Reshaping a nanobody against a cytochrome c oxidase subunit

This site on a cytochrome c oxidase subunit posed a mixed chemical problem. Its helices and loops presented tryptophan and proline rings beside charged arginines, lysines and exposed backbone, so a binder had to cover greasy surface without stranding polar groups.

Target sequence: MAEDIKAKLENYRTAPFDARFPNQNQTRNCWSNYLDYHRCQKALDAKGADNAPCEWYRRVYKSLCPMSWIQKWDEQRAEGTFPGKI

Starting nanobody: QVQLVESGGGMVQPGGSLRLSCAASGFSVSNSMMSWVRRAPGKGPEWVSTIYGDDGFTSYAESVEGRFTISRDNAKNTLYLQMNSLKPEDTALYYCAKYDFPSEYDMHTYWGQGTQVTVSS

Predicted starting complex, target first:
């Protein structure tokens, strides 16, 4: 049953995001899922495996994170300045 | 106005230790996402470590994990990087960074001017 996935999606849609307070729980959820997606991608790419299992994280962070933050983080990962371990 | 001033760099022999400081003003380090980033001569920037503001969670680049420790003193409003077991590869200009999220349409990074660390015999 997809009930667990459904519950996770509802949890990640609970409150308006306030960019002035980036340490809030919703900011952490955005951050955590962005990290988990890219960690998953790196791990599966290293094995030569299909990345489809990582898609859950991508869908979650796309719904939680502002696009402008995602774009900046994508740039930082390419430059080597991204402030998280992947 | 956000201001970051790094200090504590210098020359040290391999295997030595240094503690870098980043004195912050215009915001509280206790609830800010902050990092150390370094730039070795002729190389691009390399992320070193991050601390979250409110829960104190930390993360480290693989190349420094186990040797470096990020921390803060909320009373002094200062971020630290304790560097142990230094290697020549750690030679770089070390920057303190603060990440600000002023709106859904922007993310700003504030940088200090950097402090030089040189590890050589």
């Amino acid at each position: 049953m997809a009930e667990d996935i459904k519950a996770k999606l509802e949890n990640y849609r609970t409150a308006p995001f306030d960019a002035r307070f980036p340490n809030q729980n919703q900011t952490r959820n955005c951050w955590s899922n962005y990290l988990d997606y890219h960690r998953c991608q790196k791990a599966l790419d290293a094995k030569g495996a299909d990345n489809a299992p990582c898609e859950w994280y991508r869908r979650v962070y796309k719904s939680l994170c502002p696009m402008s933050w995602i774009q900046k983080w994508d740039e930082q990962r390419a430059e080597g300045t991204f402030p998280g371990k992947i | 106005q956000v201001q970051l001033v790094e200090s504590g760099g210098g020359m040290v022999q391999p295997g030595g230790s240094l503690r870098l400081s980043c004195a912050a003003s215009g915001f509280s380090v206790s609830n800010s996402m902050m990092s150390w980033v370094r730039r070795a001569p002729g190389k691009g920037p390399e992320w070193v470590s991050t601390i979250y503001g409110d829960d104190g969670f930390t993360s480290y680049a693989e190349s420094v994990e186990g040797r470096f420790t990020i921390s803060r003193d909320n009373a002094k409003n200062t971020l630290y990087l304790q560097m142990n077991s230094l290697k020549p590869e750690d030679t770089a200009l070390y920057y303190c960074a603060k990440y600000d999220f002023p709106s859904e349409y922007d993310m700003h990074t504030y940088w200090g001017q950097g402090t030089q660390v040189t590890v050589s015999s």

All structures and binding outcomes here were computed, not measured. Numbering is sequential along each chain rather than by an antibody scheme. Every swap was made in the nanobody, and each variant was built on and compared with the best design so far, called the reference.

1. Tyr52 to Asn and Tyr99 to Trp changed a CDR2 ring lying against target Trp31 and a CDR3 ring lying against target Pro83. In silico, affinity declined sharply. No reliable pose emerged, so lost packing at 52 could not be separated from added bulk at 99.

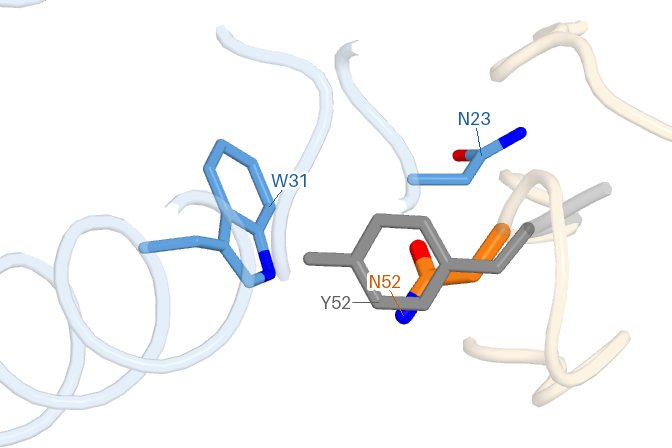
Tyr52 to Asn, overlaid on the reference pose near target Asn23 and Trp31, with the old side chain gray, the new one orange and target residues blue. The close-ups each come from a single predicted structure, whose polar contacts are dashed; some don't hold up in repeat predictions, and the text doesn't count them.

2. Tyr52 to Trp came with Met107 to Tyr, replacing residues that touched target Trp31 and target Lys72 and Trp73, respectively. The pair seemed not to matter for predicted binding and was not kept. Trp52 added target Thr27 and Arg28, while Tyr107 reached target Trp69 and hydrogen-bonded to Trp73 and Gln76. However, the pose shifted and binder Asp106 lost its bond to target Ser68, perhaps offsetting those gains.

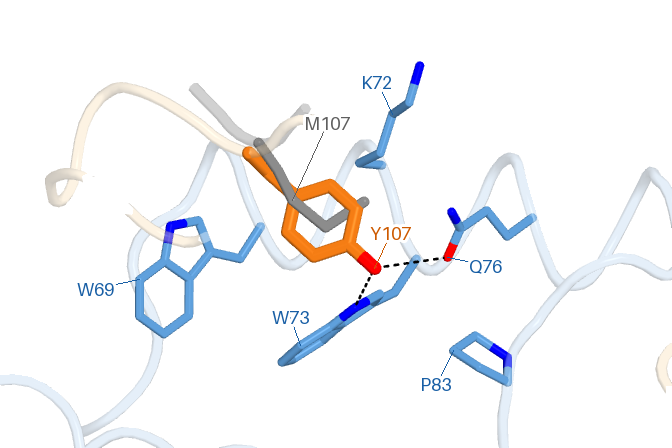
Met107 to Tyr among target Trp69, Lys72, Trp73 and Gln76.

3. Met33 to Phe altered a CDR1 contact with target Trp31 and Pro83, while Tyr52 to Ile altered another with the same tryptophan. This variant showed essentially unchanged predicted binding, and the reference stayed. Phe33 kept both partners, whereas Ile52 made no lasting contact. The new ring at 33 may have compensated for the one removed.

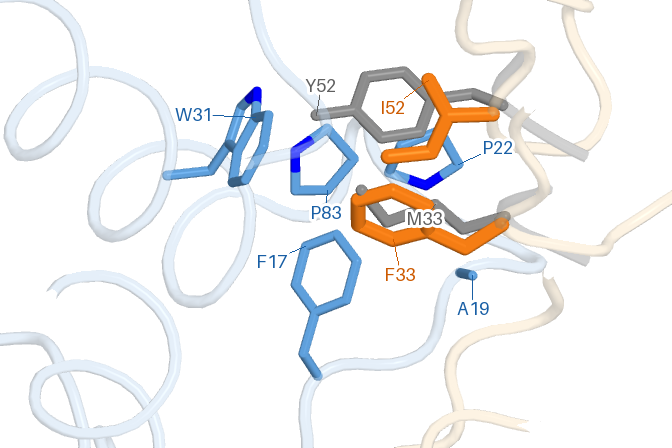
Met33 to Phe and Tyr52 to Ile near target Trp31 and Pro83, with the old binder overlaid on the new pose.

4. Asn31 to Asp, at a binder position without a stable contact, accompanied Tyr99 to Arg, beside target Pro83. Modelled affinity fell far below the reference. The complex could not be placed reliably, but a charged, flexible arginine was plausibly a poor substitute for a ring against proline.

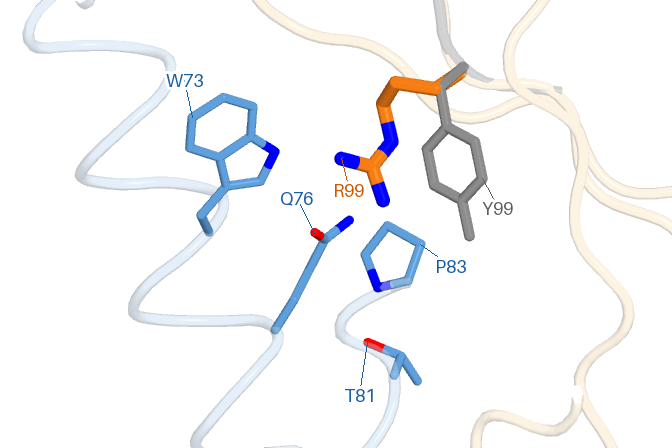
Tyr99 to Arg, overlaid on the reference pose near target Trp73, Gln76, Thr81 and Pro83.

5. Ser35 to Met enlarged a CDR1 residue that only grazed target Pro83. This swap alone seemed to hurt predicted binding severely. No dependable pose resulted, and there may simply have been no room for a long side chain.

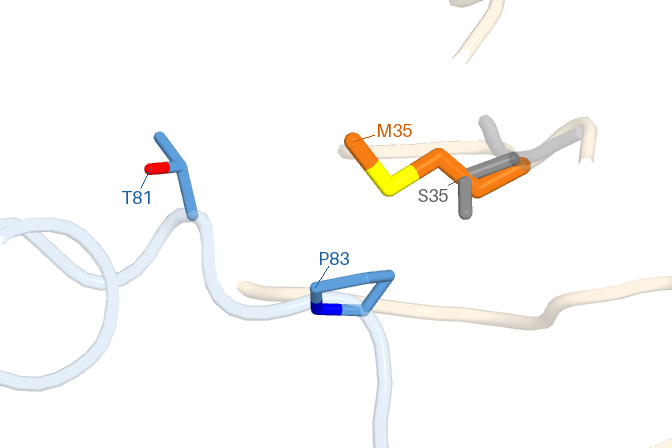
Ser35 to Met near target Thr81 and Pro83.

6. Gly53 to Asp changed a residue with no regular partner, and Asp106 to Thr changed one that made backbone hydrogen bonds with target Ser68 and Trp69. The variant showed poorer computed binding. Its pose was uncertain, leaving neither swap clearly responsible.

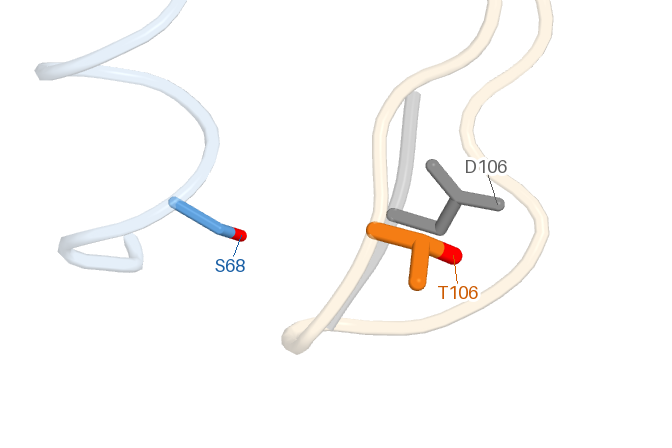
Asp106 to Thr beside target Ser68.

7. Tyr52 to Ile and Tyr99 to Trp replaced the rings against target Trp31 and Pro83. In silico, affinity dropped steeply, and no trustworthy pose was found. Since Ile52 had been tolerated in variant 3, suspicion fell on Trp99, although that earlier variant also carried Phe33.

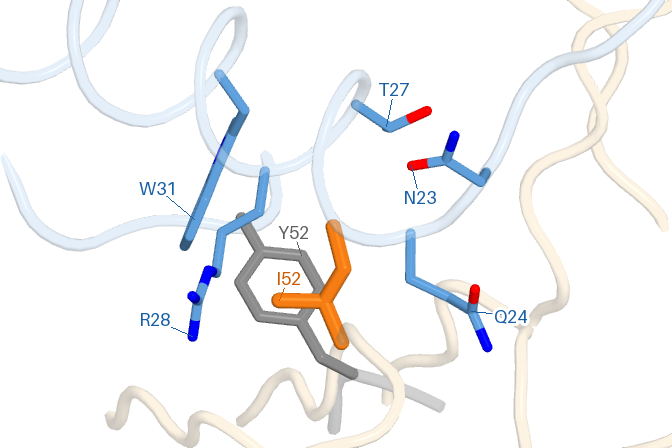
Tyr52 to Ile near target Thr27, Arg28 and Trp31.

8. Met33 to Val shortened a side chain touching target Trp31 and Pro83, and Tyr105 to Ile replaced one that brushed target Ser68. Together they appeared to do great harm to modelled binding. Valine may have lacked the reach of methionine or phenylalanine, but the pose was unresolved and neither swap was tested alone.

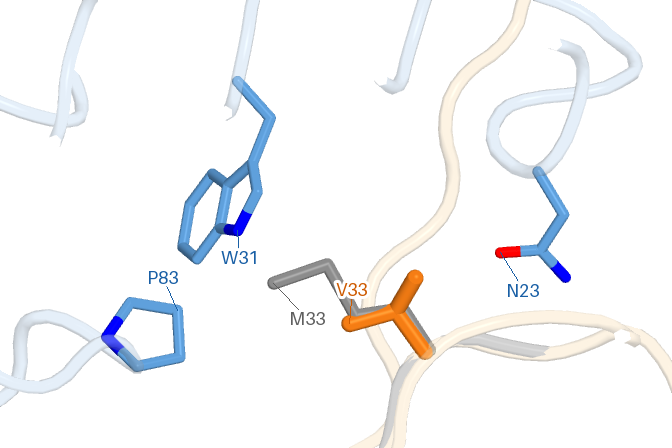
Met33 to Val, overlaid on the reference pose near target Trp31 and Pro83.

9. Ser59 to Asp put a negative charge on a CDR2 residue that lightly touched target Pro83 and Lys85. The variant showed better predicted binding and became the reference. Asp59 settled against target Lys85, whose positive charge probably suited it. Elsewhere, binder Trp47 gained a hydrogen bond to the backbone of target Pro83, and binder Thr109 gained one to target Gln76.

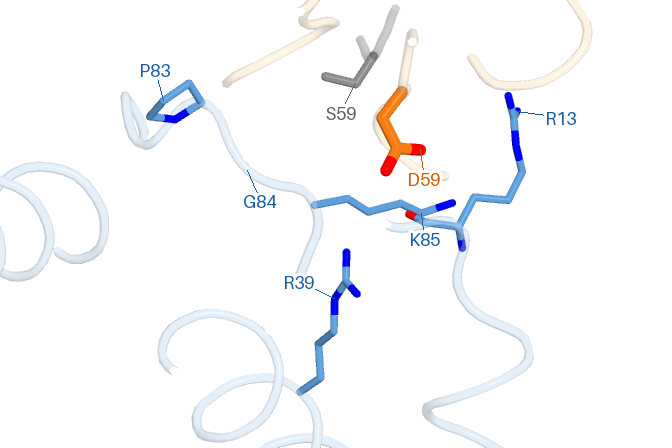
Ser59 to Asp near target Arg39, Pro83 and Lys85.

10. Gly53 to Tyr added a ring where there had been no persistent contact, and Tyr105 to His changed a ring skimming target Ser68. Computed affinity declined relative to the new reference. Tyr53 met target Arg28 and His105 remained marginal, but the pose moved. Both variants that replaced Gly53 fared worse, hinting that CDR2 preferred glycine there, though each carried a second swap.

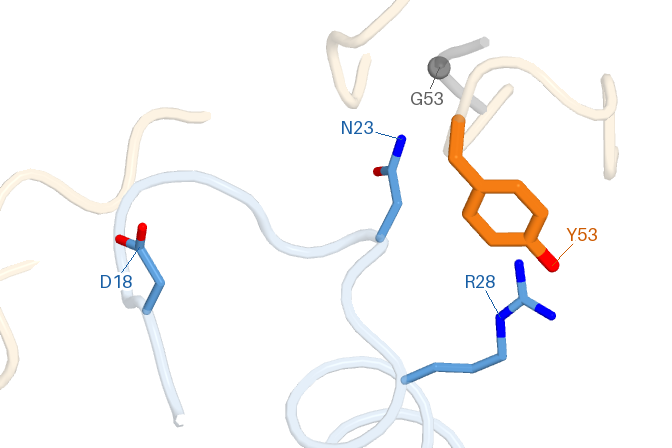
Gly53 to Tyr near target Asp18, Asn23 and Arg28.

11. Asp54 to Ile and Asp106 to Gly removed two acids, the first without a steady partner and the second making backbone bonds with target Ser68 and Trp69. The swaps seemed to hurt predicted binding. Ile54 only grazed target Gln24, Gly106 lost those bonds, and binder Ser103 and Glu104 lost their contacts with target Pro66, Ser68 and Trp69. Glycine may have loosened this stretch of CDR3.

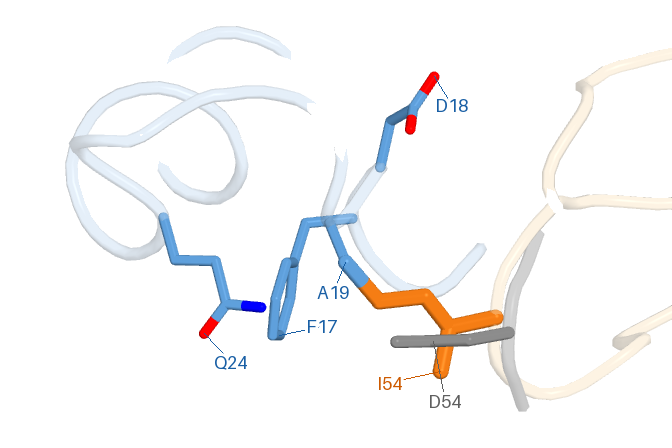
Asp54 to Ile near target Phe17, Asp18, Ala19 and Gln24.

12. Tyr99 to Arg, now alone, replaced a residue that rested on target Pro83 and hydrogen-bonded to the backbone of target Thr81. The variant showed much poorer modelled binding. It gave no reliable pose, but the result suggested that arginine could not reproduce tyrosine's combination of flat ring and precisely placed hydroxyl.

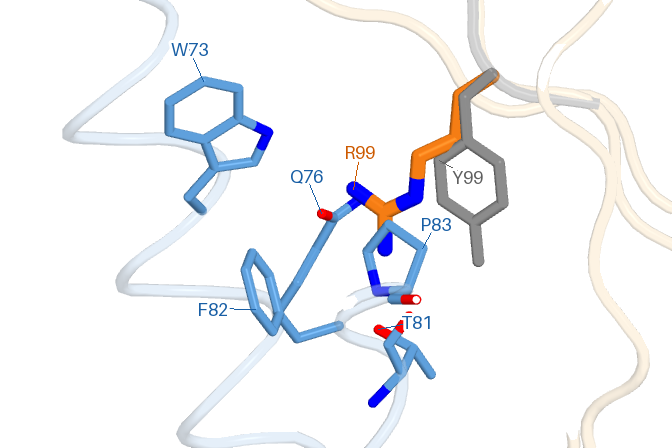
Tyr99 to Arg, overlaid on the reference pose near target Thr81, Phe82 and Pro83.

13. Thr50 to Leu came with Asp106 to Glu. The threonine had touched target Pro83 and hydrogen-bonded to its backbone, while the aspartate had made backbone bonds with target Ser68 and Trp69. In silico, affinity improved greatly, and both swaps joined Asp59 in the reference. Leu50 lay against target Trp31 and Pro83, and Glu106 kept the existing bonds. Binder Tyr52, Phe57 and Phe101 gained contacts with target Arg28, Trp31 and Thr27, respectively. Fuller nonpolar packing probably outweighed the hydrogen bonds to target Pro83 lost by binder positions 50 and 47, although neither swap was isolated.

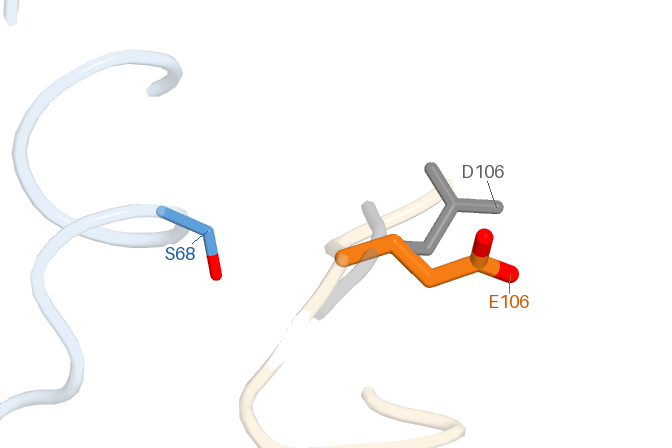
Asp106 to Glu beside target Ser68.

14. Glu106 to Met and Thr109 to Ser changed the residues bonded to target Ser68 and Trp69 and to target Gln76, respectively. The pair seemed to weaken predicted binding drastically. Met106 preserved the backbone bonds, while Ser109 lost its hydrogen bond and scarcely reached the glutamine. That loss, the missing charge at 106, or both could have been responsible.

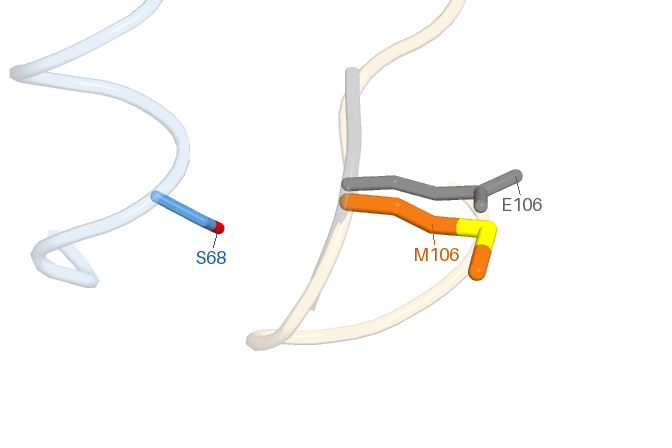
Glu106 to Met beside target Ser68.

15. Tyr99 to Ile put a branched aliphatic group in place of the ring that engaged target Thr81 and Pro83. The variant showed far poorer computed binding and no convincing pose. Hydrophobicity alone was apparently insufficient here.

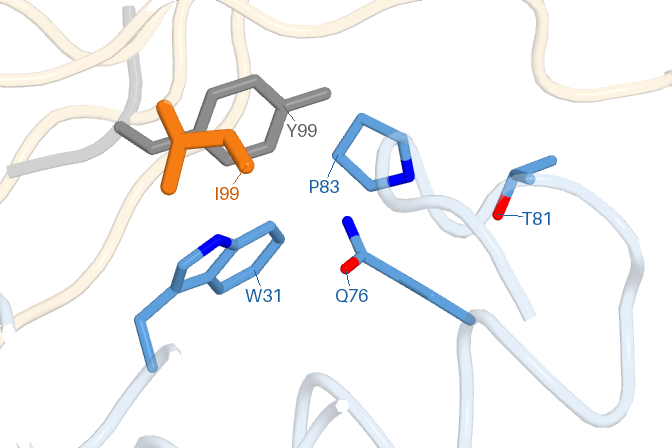
Tyr99 to Ile, overlaid on the reference pose near target Trp31, Gln76, Thr81 and Pro83.

16. Tyr52 to Leu replaced a ring that now lay against target Arg28 and Trp31. Predicted affinity fell far below the reference. Leu52 retained only the arginine contact, binder Tyr99 lost its bond to target Thr81, and binder Phe101 left target Thr27. The ring may have steadied the wider interface in this design, whereas variant 3 managed without it among different neighbours, including Phe33.

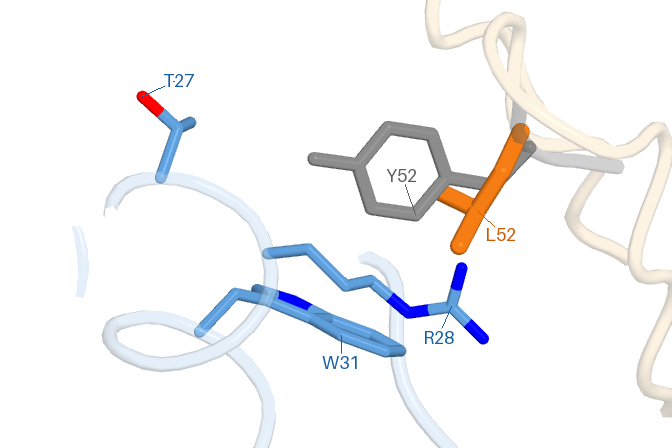
Tyr52 to Leu near target Thr27, Arg28 and Trp31.

The best design was variant 13, carrying Thr50 to Leu, Ser59 to Asp and Asp106 to Glu. It was predicted to bind far better than the starting nanobody, with a confidently modelled interface in which binder Asp59 also formed a salt bridge with target Arg39.

Final sequence: QVQLVESGGGMVQPGGSLRLSCAASGFSVSNSMMSWVRRAPGKGPEWVSLIYGDDGFTDYAESVEGRFTISRDNAKNTLYLQMNSLKPEDTALYYCAKYDFPSEYEMHTYWGQGTQVTVSS

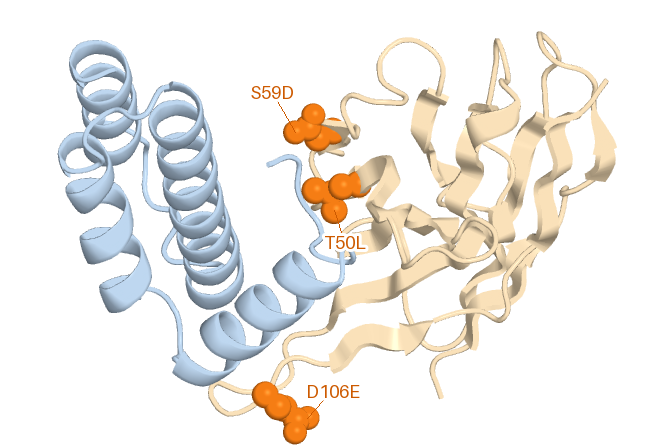
The final complex, with the target pale blue, the binder pale orange and the side chains that differ from the start as orange spheres.

Against this target, the predictions favored a nonpolar cover over its Trp31 and Pro83, supplied by binder Met33, Trp47, Leu50, Tyr52, Phe57 and Tyr99. Tyrosine at 99 was the clearest preference, and an aromatic ring at 52 was the safer choice. Around that core they favored acids, with binder Asp55, Asp59 and Glu65 pairing with target Arg28, Arg39 and Lys85. In CDR3, the large nonpolar Phe101 and Met107 covered target Trp69 and Trp73, residues 103 to 106 made backbone bonds with target Ser68 and Trp69, and Thr109 bonded to target Gln76.

The predictions argued against replacing binder Tyr99, putting a long side chain at 35 or using leucine at 52. On the weaker evidence of paired swaps, they also disfavored shortening Met33, replacing Gly53 or Thr109, and removing the acid at 106.